The site on this polyketide cyclase poses a problem of fit. It is a largely nonpolar surface, rich in methionine and phenylalanine, spread over helices and loops and mixed with a few charged residues. A binder has to match its shape while compensating any polar group that it cuts off from water. The binder here is an 80-residue helical minibinder.

Target sequence: MLWRPPDACLEEETKIMAETFRVERSTMIDAPAAAIFPYINDFHAWAAWSPFEKMDAEIAKTFSGPKSGVGAGYAWVGKKSGSGSVEILQADAPSKIVIQLDFTKPFTAHNTAEFVFEPQGSGTKVTWAMYGPTTFVTRLMHMVFPMDKMVGPQFDEGLAALKSISQRAPVA

Starting binder sequence: SMPERKEAVRKDLHKLTARQLKALLEDIKSRIRKAKKASPGHFFDPRLFQLKIVLALAEEQLQSAKNGGDGPAAAELAAA

Folding the sequences together gives this model.
Amino acid sequence: MLWRPPDACLEEETKIMAETFRVERSTMIDAPAAAIFPYINDFHAWAAWSPFEKMDAEIAKTFSGPKSGVGAGYAWVGKKSGSGSVEILQADAPSKIVIQLDFTKPFTAHNTAEFVFEPQGSGTKVTWAMYGPTTFVTRLMHMVFPMDKMVGPQFDEGLAALKSISQRAPVA
Amino acid sequence: SMPERKEAVRKDLHKLTARQLKALLEDIKSRIRKAKKASPGHFFDPRLFQLKIVLALAEEQLQSAKNGGDGPAAAELAAA
Repeated sequence: MLWRPPDACLEEETKIMAETFRVERSTMIDAPAAAIFPYINDFHAWAAWSPFEKMDAEIAKTFSGPKSGVGAGYAWVGKKSGSGSVEILQADAPSKIVIQLDFTKPFTAHNTAEFVFEPQGSGTKVTWAMYGPTTFVTRLMHMVFPMDKMVGPQFDEGLAALKSISQRAPVA
Repeated sequence: SMPERKEAVRKDLHKLTARQLKALLEDIKSRIRKAKKASPGHFFDPRLFQLKIVLALAEEQLQSAKNGGDGPAAAELAAA
């Protein structure tokens, strides 16, 4: 009788622990979605608003693909930020951008970042989300220090900056 | 609170067999080594903080199981 390797935990835990985490924040911006969308759709424009640009002043980026839109991306290396890459997977102007967000160091993770722009009156509700699969180890780590507490305040800061620049820079 | 968060982690760790705990310990140790290499020595790293706490709790659970505690890990070790 052939002994099968003990994968019962992985199969059971994959079913039991096969879940995703999600962090999201929203803000109301007094500008049309078309005026806001370009600040996300071009990774060079992120320097004007993203809190992660301020976090590691010595971050090194290597840009790839088109300047903006689907296929635009960059890889980064930083002392505080680790290493990873982003690529725009979907850019439905002016309503939605989906970004592949891959971390490589110190840990590998394959996440998604998402921006949704919903017109509301003369303004726009902008939602910034990050989500991805949760492993058993990652779940335990998040129980000790939740992802929402780690990332949520930074999303709030970035959205506030995005609001500020979008309301000051009308569409030409 | 941190005591409540640690107790929630212990509850999940208590569900594991000894084989699963040992595999988890090796994974956590590997992650700690990589995190120290990527960010040597002088910045607070929340992920390293998380991993060190999970490591301590997993080691505590394995030792408890070896000492004849209850749960799947203790049953597995008693049967061996």

All structures and outcomes below are computed predictions, and none is measured in the lab. Each mutant is made from and compared with the template, the best design up to that point.

## Mutant 1: Q50H

Q50H, when placed in the template, shifts predicted binding very unfavorably. Binder Q50, on helix 3, lies against target M141 and F145 and hydrogen-bonds to their backbone. Histidine keeps only the packing with F145, probably because its rigid ring cannot put polar atoms where the glutamine amide does. The starting design remains the template.

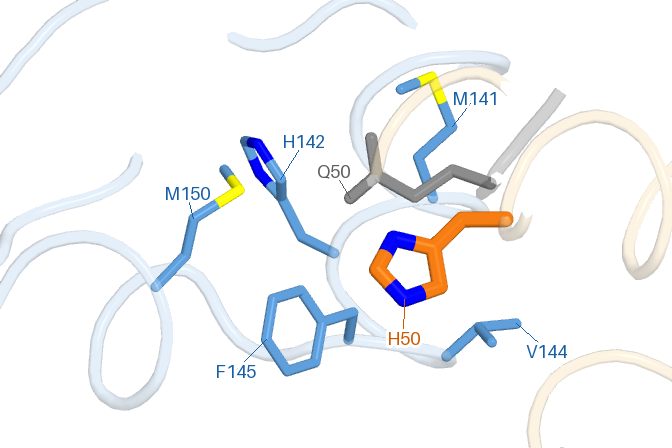
Q50H near target M141, H142, V144, F145 and M150, with the old side chain in gray, the new one in orange and target residues in blue. Dashes in these pictures mark polar contacts in a single prediction; some don't hold up in repeat predictions, and the text doesn't count them.

## Mutant 2: A35V

With A35V in place, predicted binding rises. Binder A35, on helix 2, only grazes target loop residues P106 and F107, whereas valine settles against F107. Its extra methyl groups likely fill a gap beside the aromatic ring. The swap is carried forward.

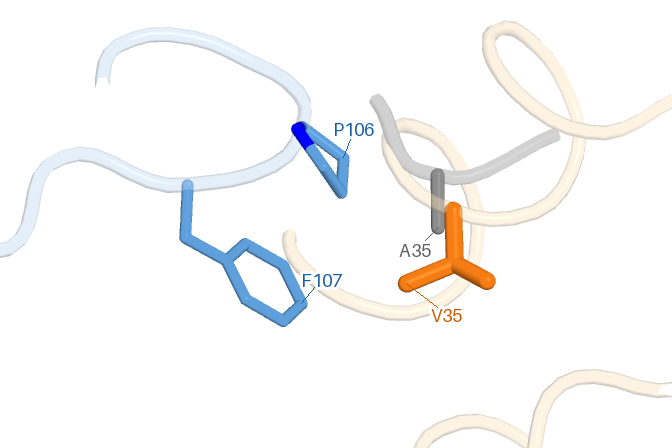
A35V beside target P106 and F107.

## Mutant 3: I53E

In models of the complex, the I53E mutant binds far less favorably than the template. Binder I53, on helix 3, rests against target V144. The mutant cannot be placed reliably on the target, so its contacts are unknown. A plausible cause is the cost of pulling a carboxylate out of water next to a valine that offers it no partner. The template keeps I53.

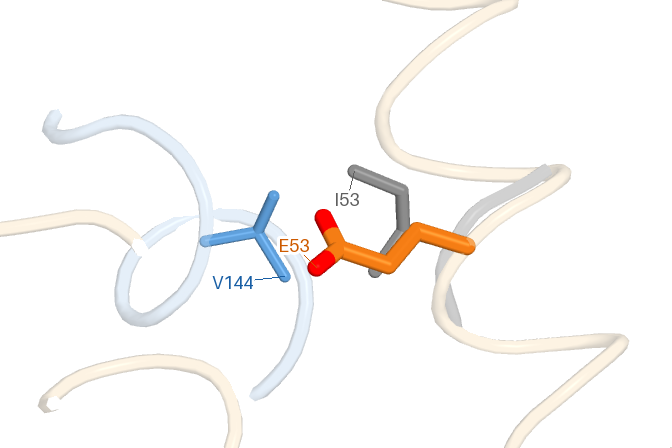
I53E beside target V144, with the mutant laid onto the earlier design's pose.

## Mutant 4: V35W

V35W on the binder brings computed binding down relative to the template. Valine contacts target F107, while tryptophan reaches both P106 and F107, and binder M2 gains a contact with target V144. These added contacts do not explain the loss, though the indole may be too bulky to sit comfortably against the loop. V35 stays.

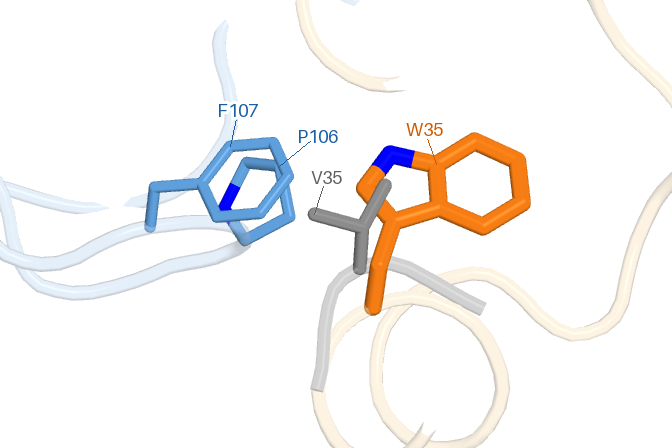
V35W beside target P106 and F107, with the old binder laid onto the new pose.

## Mutant 5: R31E

R31E greatly weakens predicted binding. Binder R31, on helix 2, lies along target F107 and V137, a reminder that arginine's long side chain can serve as a packing surface. No trustworthy arrangement of the complex emerges with glutamate. It is shorter and oppositely charged, and this swap cannot separate the two effects. R31 is retained.

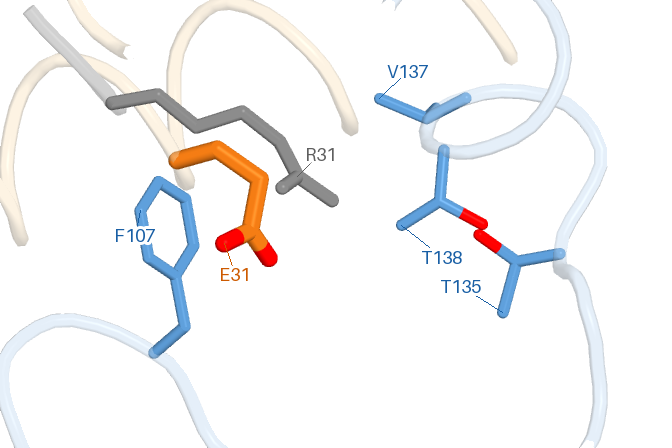
R31E near target F107, T135, V137 and T138.

## Mutant 6: L16I

In the presence of L16I, modelled binding appears essentially unaffected. Binder L16 sits in the loop between helices 1 and 2 and touches target F136, as does isoleucine. The contact seems indifferent to where a nonpolar side chain of this size branches. The template keeps L16.

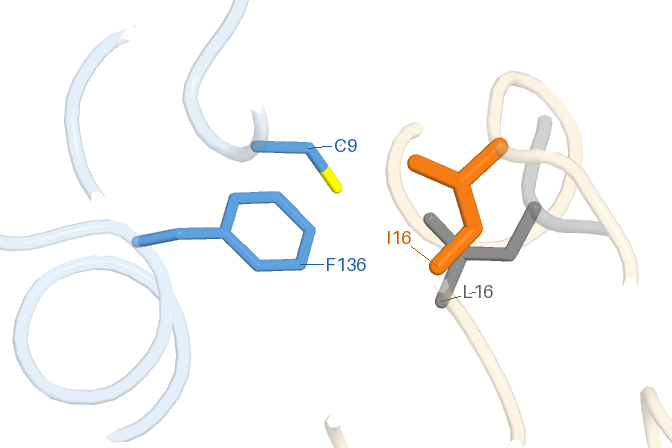
L16I near target C9 and F136.

## Mutant 7: Q50H

Placed in the template that now carries V35, Q50H again shifts predicted binding sharply for the worse. Histidine still touches target F145 but gives up the packing with M141 and the hydrogen bonds to the target backbone.

The binder also moves: its M2 gains contact with target V144 and its R5 with M143 and V144, while its P46 leaves F145. The new packing apparently cannot replace what glutamine supplies, and Q50 stays.

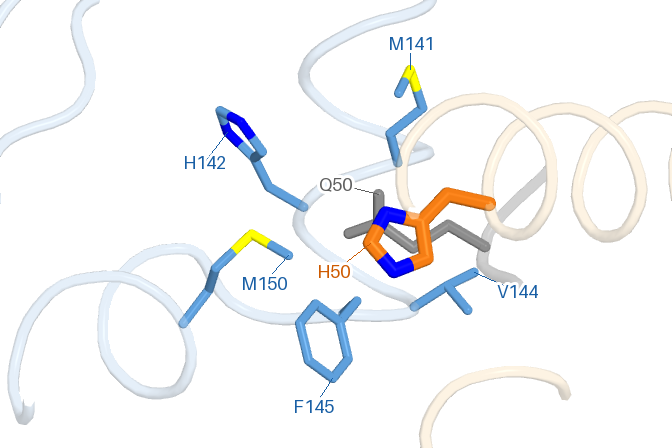
Q50H near target M141, H142, V144, F145 and M150.

## Mutant 8: A38L

With A38L in place, computed binding rises. Binder A38, in the loop between helices 2 and 3, contacts target P106. Leucine keeps that contact and extends to target G82. Glycine leaves its backbone open to a neighbor, and the longer side chain probably helps by covering surface that alanine cannot reach. L38 joins the template.

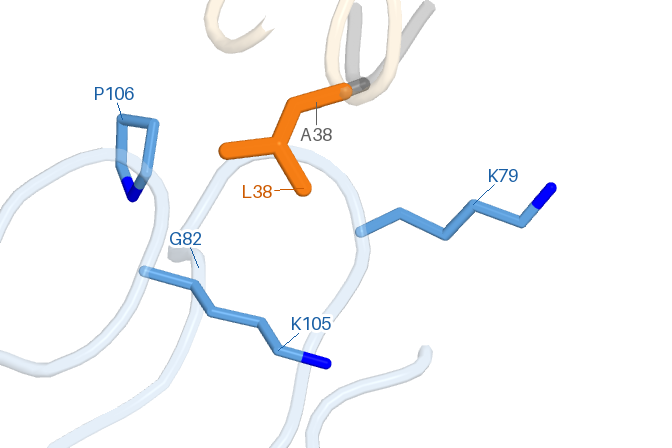
A38L near target K79, G82, K105 and P106.

## Mutant 9: P46I

In the modelled complex, the P46I mutant binds more favorably than the template. At this position on binder helix 3, proline and isoleucine both contact target F145 and M150, so the visible changes lie elsewhere. Binder L38 and S39 now meet target K79, and the S39 backbone hydrogen-bonds to the K79 backbone. Binder L24 loses target F136, and binder R47 loses target P106.

Proline constrains the backbone and lacks an amide hydrogen, so replacing it may let the helix and the preceding loop settle differently. A better fit of isoleucine itself could also contribute. I46 is carried forward.

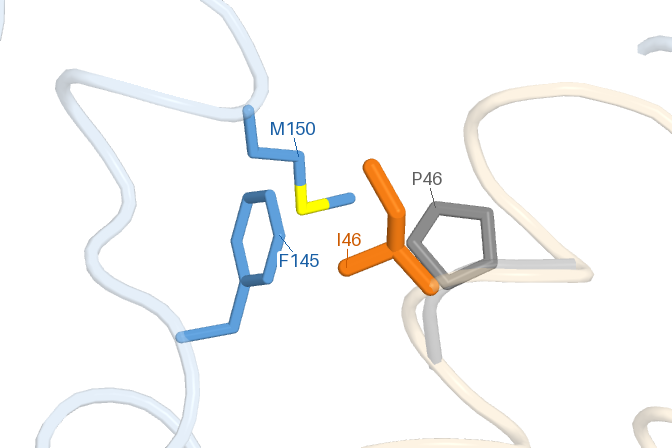
P46I beside target F145 and M150.

## Mutant 10: R19F

R19F on the binder leaves predicted binding about flat against the template. Binder R19, on helix 2, has no consistent partner on the target, while phenylalanine reaches target C9. That contact seems too peripheral to add much, and the swap is not kept.

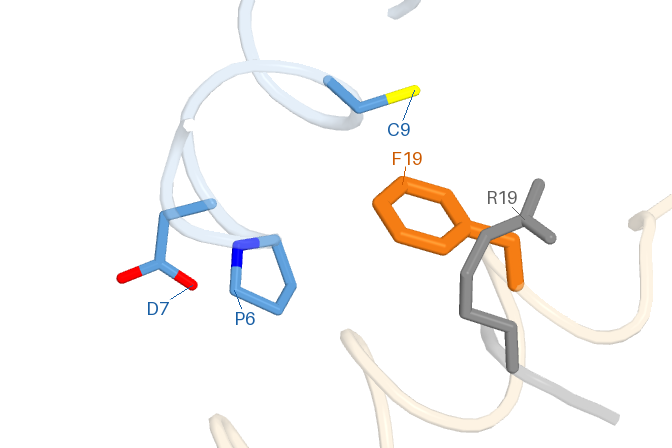
R19F near target P6, D7 and C9.

## Mutant 11: R19H

R19H leaves computed binding essentially unchanged. Histidine just brushes target D7, where arginine has no lasting contact. Three quite different side chains fare alike here, suggesting that binder position 19 contributes little. R19 remains.

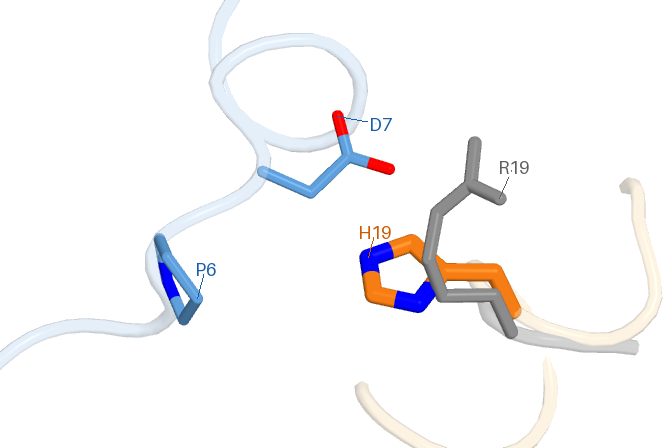
R19H near target P6 and D7.

## Mutant 12: K34R

In the presence of K34R, predicted binding appears much the same. Binder K34, on helix 2, skims target P106, and arginine forms a hydrogen bond to that residue's backbone. The bond may simply replace one with water, bringing little net gain. The template keeps K34.

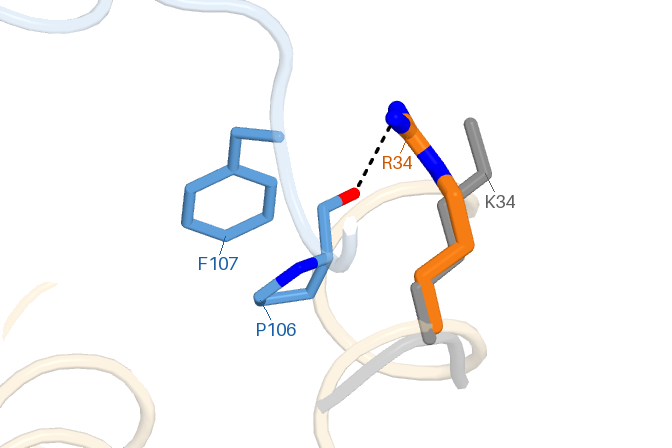
K34R beside target P106 and F107.

## Mutant 13: L38F

L38F, when placed in the template, leaves modelled binding about where it was. Leucine in this binder loop already contacts target K79, G82 and P106, and phenylalanine adds K105. Growing beyond alanine appears useful, but leucine may already cover the surface that matters. L38 stays.

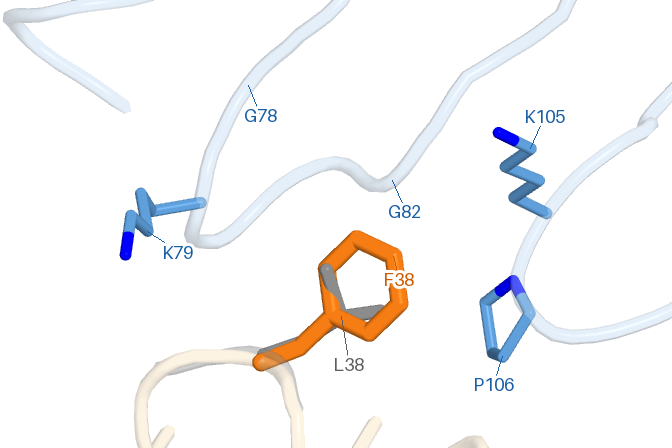
L38F near target G78, K79, G82, K105 and P106.

## Mutant 14: I53M

With I53M in place, predicted binding stays roughly level. Methionine on binder helix 3 meets target V144 just as isoleucine does. Set beside I53E, this suggests that nonpolar character matters more here than exact shape. I53 is retained.

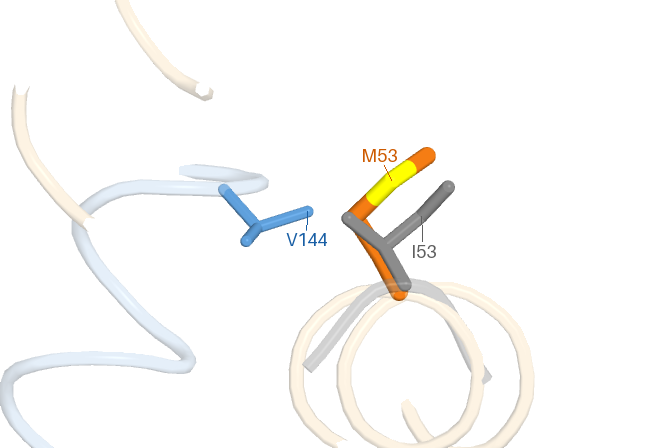
I53M beside target V144.

## Mutant 15: F43K

In the computed complex, the F43K mutant binds less favorably than the template. Binder F43, on helix 3, touches target K80 in the starting design, but in the current template it nestles among target F52, M55, M150, V151 and Q154. Lysine loses these contacts and puts its positive charge close to that of target K80.

The binder shifts as well. Its L38 contact and S39 hydrogen bond with target K79 disappear, as does the contact between its D12 and target L140. Binder M2 and L24 pick up target V144 and F136, respectively. Lost nonpolar burial and charge repulsion are both likely contributors, and F43 stays.

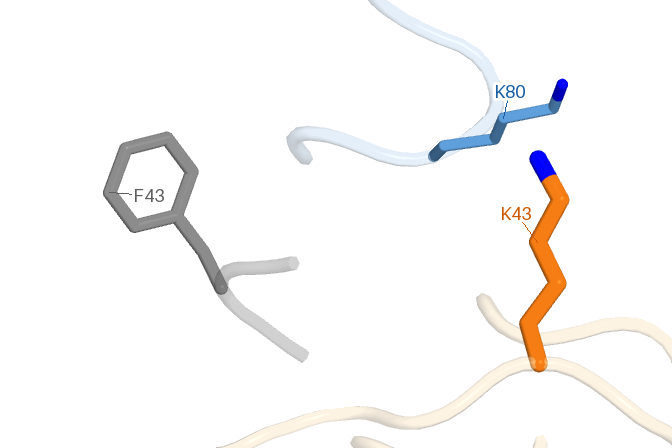
F43K near target K80, with the old binder laid onto the new pose.

## What the target wants from a binder

The best design of the series is A35V/A38L/P46I, which is predicted to bind far better than the start.

Final binder sequence: SMPERKEAVRKDLHKLTARQLKALLEDIKSRIRKVKKLSPGHFFDIRLFQLKIVLALAEEQLQSAKNGGDGPAAAELAAA

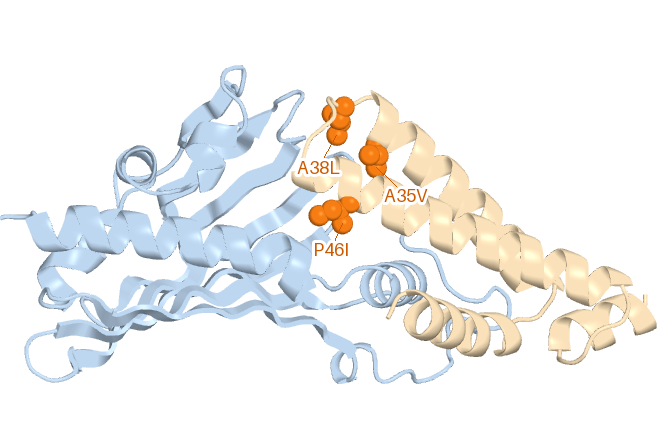
The whole final complex, with the target in pale blue, the binder in pale orange and the side chains of A35V/A38L/P46I as orange spheres.

The predictions favor a mostly nonpolar face on binder helix 3 with a precise polar anchor. That anchor is Q50, which hydrogen-bonds to the backbone of target M141 and F145. Around it, the preferred binder residues are phenylalanine at 43 for the patch around target F52 and V151, isoleucine rather than proline at 46, and a nonpolar side chain such as isoleucine or methionine at 53, facing target V144.

Against the target loops around K79 and P106, the models favor side chains sized to the available space. Binder position 35 does better with valine than with either alanine or tryptophan, while 38 accepts leucine or phenylalanine about equally. Arginine at 31 supplies a long side chain along target F107 and V137.

The swaps tried at binder positions 16, 19 and 34 make little predicted difference, even when they add a contact. Binder helix 1 also meets the target, including through a salt bridge from its D12 to target R139, but no mutant tests its importance. The predictions argue against histidine at binder position 50, glutamate at 31 or 53, lysine at 43 and a side chain as bulky as tryptophan at 35.